# Designing a minibinder against cell wall protein PhiA

The target is cell wall protein PhiA from Metschnikowia bicuspidata.

Target sequence: MKLLAALPLILPAVNAVTLCKDFRLKVEAGIYDGAFVRKSPDNPYYVIDTSGSSGEIFELVENILVDSDQVSLIVGNSGEVRGALTDEVPIPGFFFFDNNYDLKLKSGDDFYVCDTDPARWDIFGLGVVNKNWCTKVELVKARLQLNCAPWD

Starting binder sequence: GIRDLMLRLRELAENNGEMASALSELKFLIVRAEKTGEWDAAERKAQELIERFSGYPEVARLLEQVLAIVQERARQ

Modelled complex:
């Protein structure tokens, strides 16, 4: 498309600002404070990072949370937060509350960090059901600092 | 080592949700400390749980062993 050849000087700046709308999710308060949500290395589940590195990059599109691989997040039948399979249709269920900061579920469920797999020493799963080995957490928006617009 | 102790503790907490949750929190602090080198939070939590679960002698005994390892690593 050569339509925009007359406006080469403006295009990159607008796109850079749009890129800074992406965010990370981190736990606020409690034992897990400051830990970021990331993808599990070998399955579609989301977990709390234990290394102190930054987590997964998300965007929220019409109440559907989407990761950097364009995979929509869903709550599975057992309460796990995971990526939707190819044939699954995500249901809009995520929103930010209180000045666009706190992540919430339309269901009214809380988030939990769960140590449910004793064979996995460093895997702490994200879910929405309070099981044994789980602790309720609050998830908050953390802005992306990677090559973002300075207003972040 | 510390992983075996934590697995044994988890087995003892199988039917005690409060203990299970507390041990999961301690495990997280240990895992993070292993990666960051900052052991203060894990040490304080282990000390707290020894007092909190003093009514369960085998649990407290294993937690004392966890604390000893945490304290040794904190000195390094």

Every structure and outcome here is computed, and none has been confirmed by experiment.

## Around the target's Trp133 and Pro118

Would you expect swapping the binder's serine 21 to lysine to help it engage the target?

Yes, it is predicted to help, and this variant becomes the current lead. Ser21, in the binder's second helix, hydrogen-bonds to the target's Thr135. The longer lysine instead lies against Trp133, Cys134 and Thr135. Elsewhere, the binder's Lys27 gains hydrogen bonds to the target backbone at Pro118 and Arg120, while its Arg10 lets go of Asp115 and Trp133. The broader packing plausibly outweighs the losses.

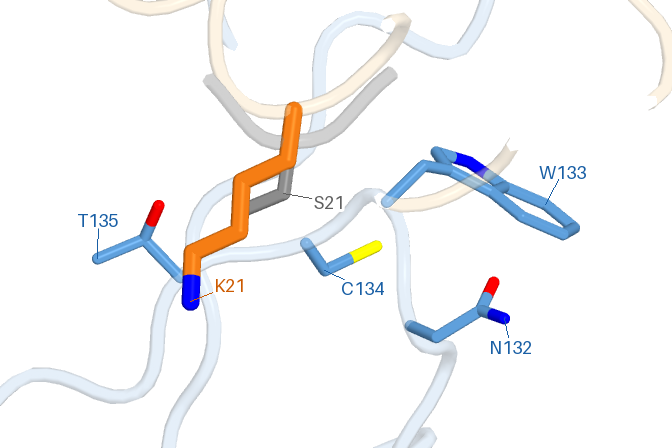
Serine 21 to lysine beside the target's Trp133, Cys134 and Thr135, with the old side chain gray, the new one orange and target residues blue. Each close-up shows one of several predicted models, with close polar atoms joined by dashes; the text counts only contacts that most of the models share.

Is the effect of the binder's leucine 7 to methionine on predicted affinity positive, negative or null?

Null, so the current lead stays. Both side chains reach from the first helix to the target's Pro118, and both are nonpolar and similar in size. The binder's Arg10 recovers its salt bridge to Asp115 while its Lys21 leaves Trp133 and Cys134, shifts that may cancel.

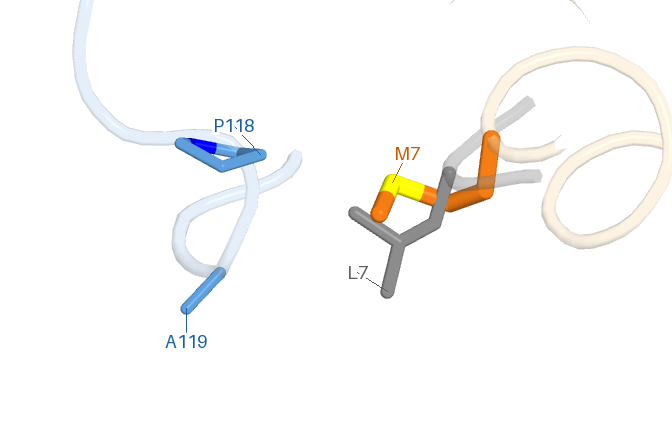
Leucine 7 to methionine near the target's Pro118 and Ala119.

What happens to modelled binding when the binder's lysine 21 goes to tyrosine, glutamate 25 to arginine and leucine 29 to tyrosine?

It is severely impaired, and the variant is dropped. In the current lead these second-helix residues cover the target from Trp133 to Thr135, along with Ile31, and Glu25 hydrogen-bonds to Thr135. The variant has no reliable bound arrangement to inspect. Added bulk or the charge reversal could be responsible, but no single swap can be blamed.

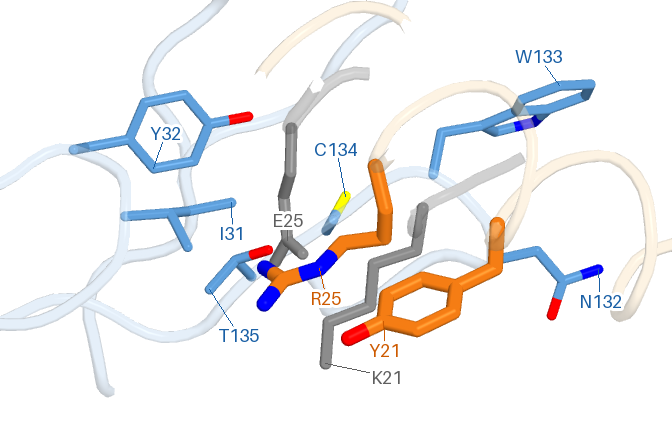
Lysine 21 to tyrosine and glutamate 25 to arginine, with the target's Ile31, Tyr32, Trp133 and Thr135.

## The target's Trp121, Ile31 and Thr50

Are arginine 3 to methionine, leucine 7 to phenylalanine and glutamate 34 to alanine together likely to make the binder stickier?

No, it is predicted to be far less sticky, and the swaps are discarded. Met3 still rests on the target's Trp121, as the arginine does, and Phe7 adds Ala119 to the existing Pro118 contact. Ala34, in the second helix, loses the glutamate's packing and hydrogen bond with Trp121. Poorer support for that exposed ring is a possible cause, though the swaps are not separated.

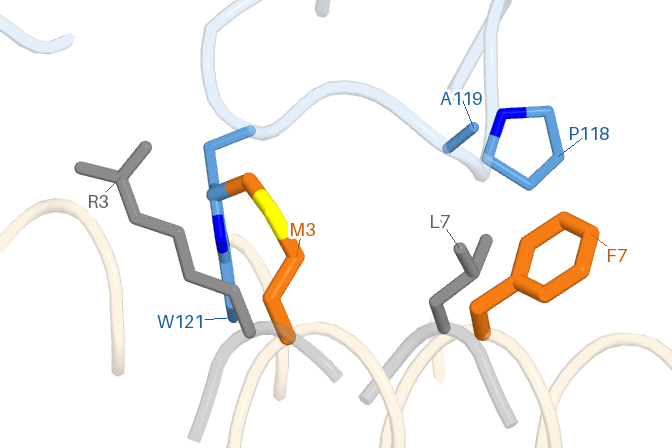
Leucine 7 to phenylalanine and arginine 3 to methionine by the target's Pro118, Ala119 and Trp121.

How does the binder's arginine 32 to serine rate: helpful, hurtful or neutral?

It hurts predicted binding and is not kept. Arg32, in the second helix, only grazes the target's Ile31, Asp33 and Thr50, and serine makes no lasting contact. Such light contacts explain little, but a long, positive side chain near the acidic Asp33 may offer an attraction that serine cannot.

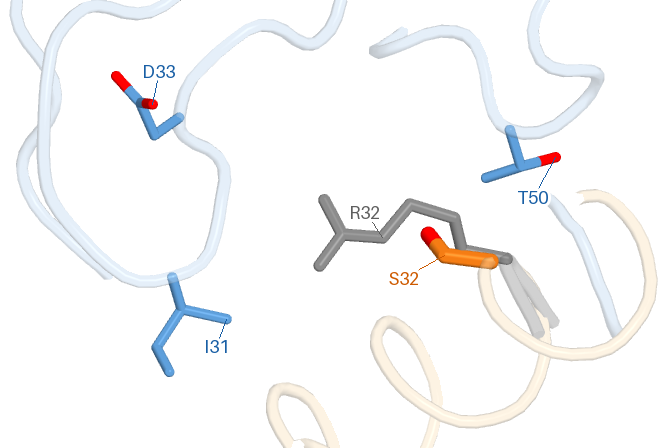
Arginine 32 to serine near the target's Ile31, Asp33 and Thr50.

Plainly put, does the binder's glutamate 25 to isoleucine help or harm?

It does large harm to predicted binding, so Glu25 stays. Isoleucine keeps the contact with the target's Ile31 but cannot form the glutamate's hydrogen bond to Thr135. The binder's Lys21 also slips off Trp133 and Cys134, while its Arg10 regains Asp115 and Trp133. Nonpolar packing alone seems insufficient at position 25.

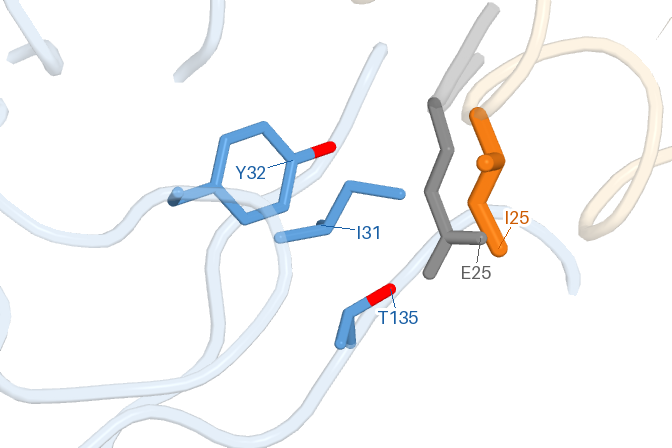
Glutamate 25 to isoleucine with the target's Ile31, Tyr32 and Thr135.

Should the binder's arginine 3 to valine help it engage the target?

No, it is expected to hinder engagement, and the current lead stands. Both residues touch the target's Trp121 from the first helix, so the contacts do not account for the decline. Arginine may lie better along an aromatic ring, and short, branched valine is generally less comfortable in a helix.

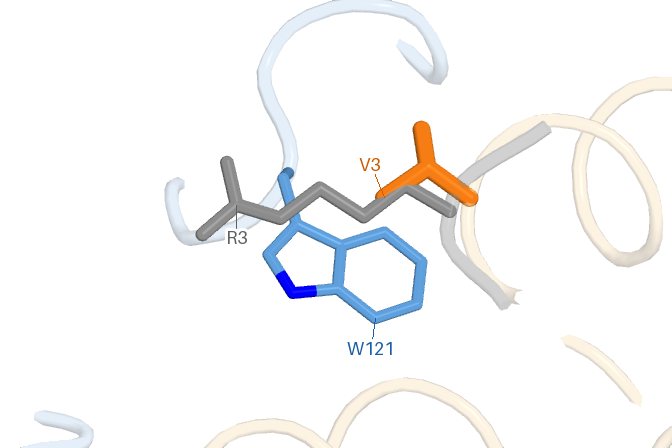
Arginine 3 to valine beside the target's Trp121.

Is the binder's methionine 6 to leucine positive, negative or null for affinity?

Null in the prediction, and Met6 is retained. Leucine takes over the first-helix contact with the target's Trp121, and either nonpolar side chain seems to suit the ring. The binder's Ile2 leaves Trp121 and its Phe28 leaves Ile31, at no evident cost.

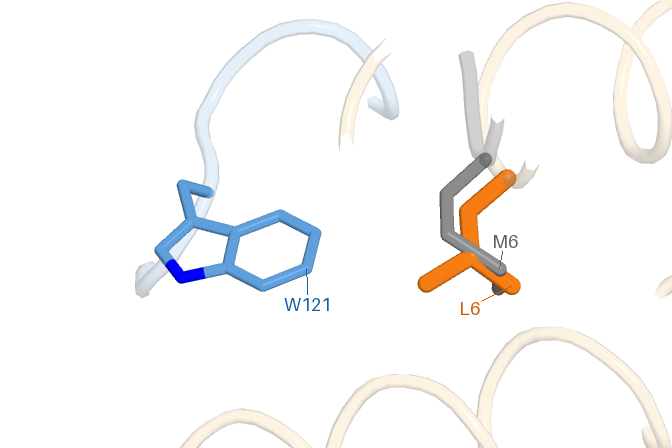
Methionine 6 to leucine against the target's Trp121.

What does the binder's lysine 35 to serine do to binding?

It leaves modelled binding essentially unchanged and is not adopted. Lys35, late in the second helix, hydrogen-bonds to the target's Thr50, touches Ser51 and forms a salt bridge with Asp122. Serine keeps only the Ser51 contact. The lost polar links may be worth little because water competes for them.

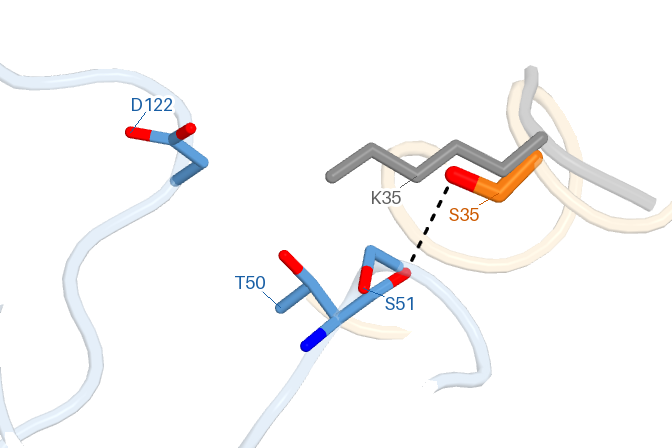
Lysine 35 to serine near the target's Thr50, Ser51 and Asp122.

## The target's Asn132 and Asp115

Is glycine 17 to proline likely to make the binder stickier?

No, predicted stickiness is about the same, and the current lead stays. The binder's Gly17, early in the second helix, just brushes the target's Asn132 and Trp133, whereas proline sits against Asn132. The binder's Arg10 regains Asp115 and Trp133, but its Lys21 loses Trp133 and Cys134, and its Lys27 loses the hydrogen bond to Pro118. Gains and losses appear to balance.

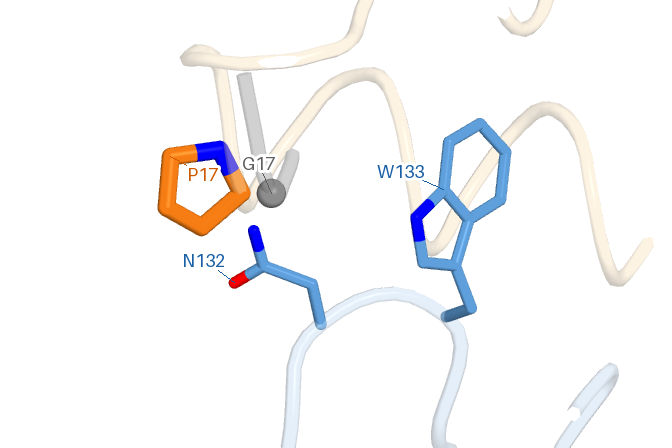
Glycine 17 to proline by the target's Asn132 and Trp133.

Taken together, do the binder's glycine 17 to leucine, lysine 27 to phenylalanine and phenylalanine 28 to tyrosine help, hurt or make no difference?

They hurt predicted binding badly and are rejected. No trustworthy docked structure emerges. In the current lead, Lys27 forms a salt bridge with the target's Asp115, lies against Trp121 and Phe124, and bonds to the loop backbone. Phenylalanine could make none of those polar links. The binder's Phe28 nestles among Ile31, Tyr32, Thr50 and Phe124, where an added hydroxyl might fit poorly. Leu17 adds bulk too, so the cause stays uncertain.

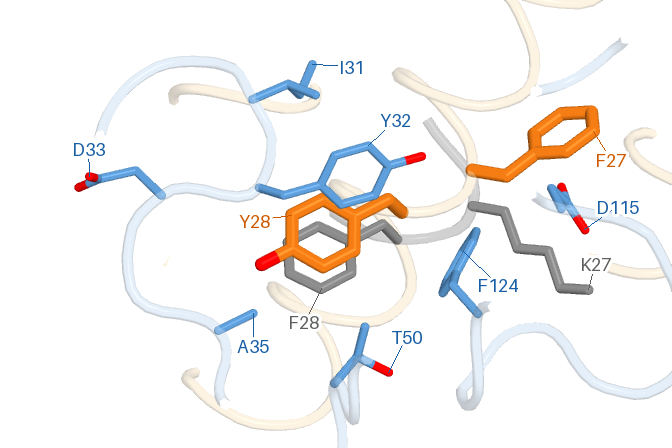
Phenylalanine 28 to tyrosine and lysine 27 to phenylalanine among the target's Ile31, Tyr32, Thr50, Asp115 and Phe124.

In plain terms, is the binder helped or harmed by arginine 10 to tryptophan, glutamate 38 to lysine and arginine 44 to glutamate?

Its predicted binding is harmed, and the variant is set aside. Arg10, in the first helix, touches the target's Pro118. Tryptophan touches Asp115 as well but offers that acid no countercharge. Binder positions 38, in a loop, and 44, in the third helix, make no stable target contact before or after, though their charge reversals could act indirectly.

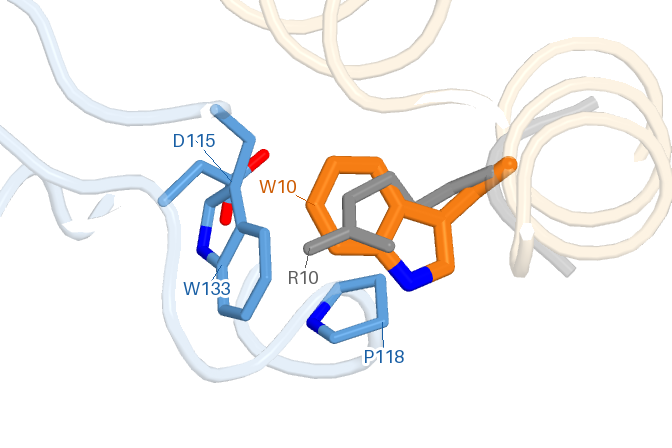
Arginine 10 to tryptophan with the target's Asp115, Pro118 and Trp133.

Would you expect arginine 10 to tryptophan, with isoleucine 30 to leucine and glutamine 47 to glutamate, to help the binder engage?

No, engagement is predicted to weaken, and these swaps are also left behind. Trp10 again meets the target's Asp115 and Pro118. Leu30 preserves the second-helix contact with Trp121, position 47 in the third helix stays off the interface, and the binder's Phe28 loses Ile31. Trp10 is common to both declines, which makes it a suspect, although it is never tested alone.

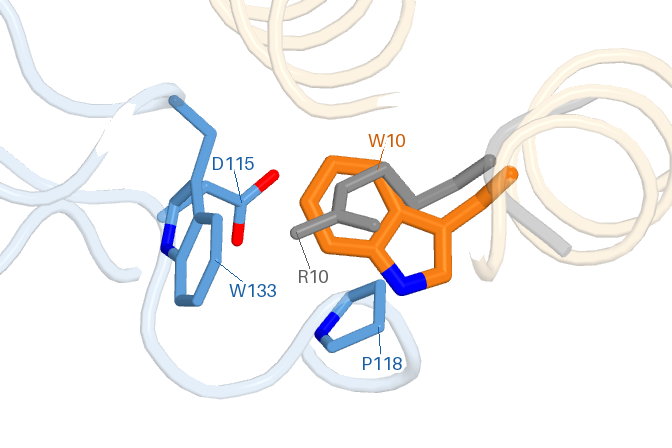
Arginine 10 to tryptophan near the target's Asp115, Pro118 and Trp133.

## The binder's first and second helices

Does the binder's valine 31 to alanine have a positive, negative or null effect on affinity?

The predicted effect is positive, and this variant becomes the current lead. Val31, in the second helix, presses on the target's Thr50, Trp121 and Asp122, and alanine keeps Thr50 and Trp121. The binder's Ser24 now meets Asp115, its Phe28 trades Ile31 for Ala35, and its Arg32 hydrogen-bonds to the Asp33 backbone. Its Glu34 loses the hydrogen bond to Trp121, so that bond looks dispensable. A smaller, helix-friendly residue may let the helix settle more snugly.

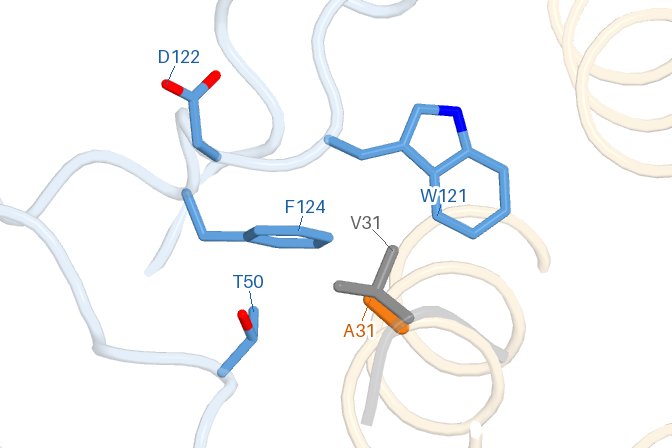
Valine 31 to alanine among the target's Thr50, Trp121, Asp122 and Phe124.

With Ala31 in place, what does the binder's leucine 7 to methionine do?

It impairs computed binding, so Leu7 stays. Both residues touch the target's Pro118 and Ala119. The binder's Arg10 gains a salt bridge to Asp115, while its Arg32 loses the bond to the Asp33 backbone. The local contacts do not explain why a previously neutral swap now carries a cost.

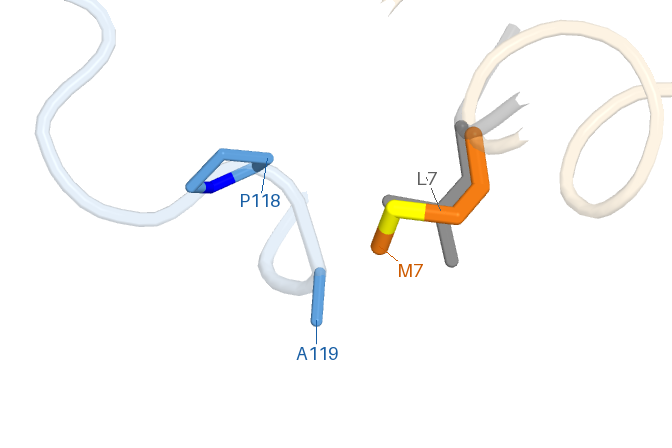
Leucine 7 to methionine against the target's Pro118 and Ala119.

Is glycine 17 to proline likely to make this version of the binder stickier?

No, it is modelled as much less sticky and is dropped. Pro17 again rests on the target's Asn132, and the binder's Arg10 gains Asp115 and Trp133 as its Lys21 loses Trp133 and Cys134. This time its Leu7 also loses Ala119. These shifts resemble the earlier neutral case and hardly explain so large a fall. Perhaps rigid proline is less compatible with how the Ala31 helix sits.

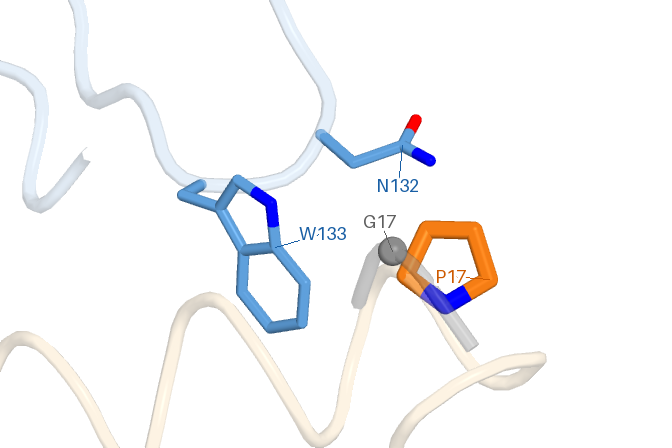
Glycine 17 to proline beside the target's Asn132 and Trp133.

How do the binder's arginine 32 to lysine, lysine 35 to arginine and lysine 45 to tyrosine rate as a set?

They help predicted binding, and the variant becomes the current lead. Lys32 gives up the arginine's bond to the target's Asp33 backbone and only skims that residue. Arg35 loses the Thr50 hydrogen bond but lies along Ser51 and Gly52. Tyr45, in the third helix, makes no lasting contact where lysine grazes Ile31, and the binder's Phe28 regains Ile31. Better packing may outweigh the lost bonds, but no individual swap can be credited.

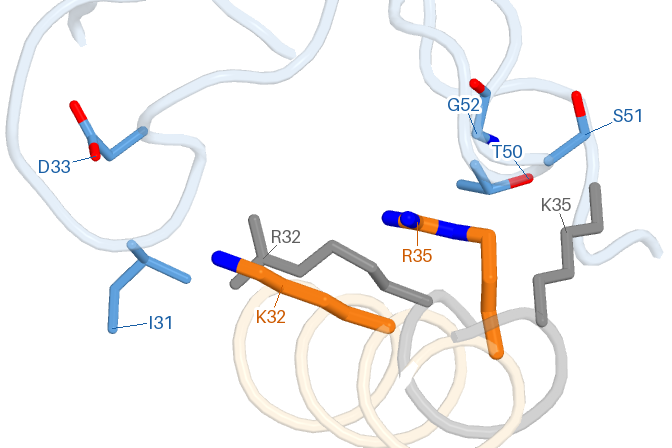
Lysine 35 to arginine and arginine 32 to lysine near the target's Asp33, Thr50, Ser51 and Gly52.

Simply put, does the binder's glutamate 25 to lysine help or harm?

It greatly harms predicted binding and is not kept. Glu25 touches the target's Ile31 and Tyr32 and hydrogen-bonds to Thr135, while lysine retains only Ile31. The binder's Lys21 leaves Trp133 and Cys134, and new contacts from its Arg10 to Trp133 and its Lys27 to the Asp117 backbone do not compensate. As with isoleucine, the missing Thr135 bond is a likely cause.

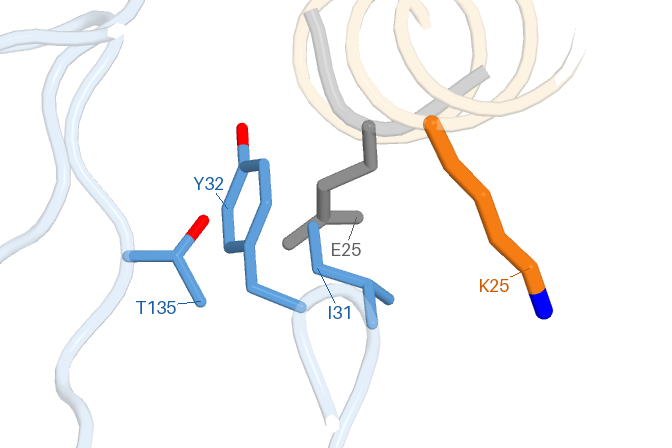
Glutamate 25 to lysine by the target's Ile31, Tyr32 and Thr135.

## What the target wants from a binder

The best design carries Lys21, Ala31, Lys32, Arg35 and Tyr45. It is predicted to bind far better than the starting design, with a confidently modelled interface.

Final binder sequence: GIRDLMLRLRELAENNGEMAKALSELKFLIAKAERTGEWDAAERYAQELIERFSGYPEVARLLEQVLAIVQERARQ

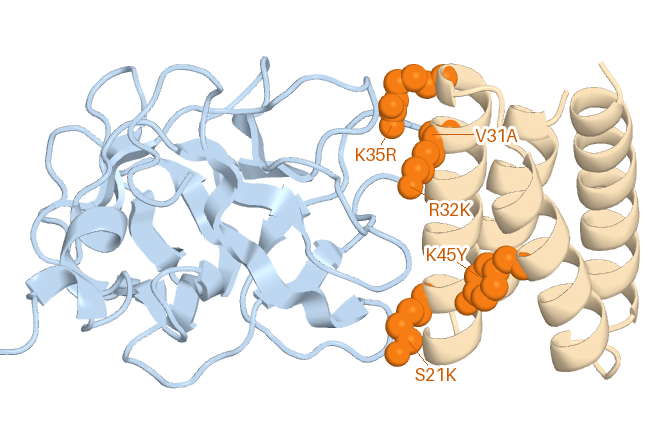
The final complex, with the target pale blue, the binder pale orange and side chains that differ from the start as orange spheres.

The predictions favor a binder whose second helix carries most of the interface. The clearest preferences are a long lysine at binder position 21 along the target's Trp133 to Thr135, glutamate at 25 to hydrogen-bond with Thr135, and a small alanine at 31 against Thr50 and Trp121. Lys27, paired with the target's Asp115, and Phe28, in the patch around Tyr32 and Phe124, look central, though neither is varied alone.

The models also favor surrounding the target's Trp121 with the binder's Arg3, Ile30 and a nonpolar residue at 6, while Leu7 covers Pro118 and Arg10 sits near Asp115. A long, positive side chain seems to suit position 32, and position 35 is more forgiving.

The predictions argue against replacing Glu25, putting valine at 3 or serine at 32, and, less certainly, tryptophan at 10. Methionine at 7 and proline at 17 are also best avoided, since both look harmless at first but weaken predicted binding once Ala31 is present.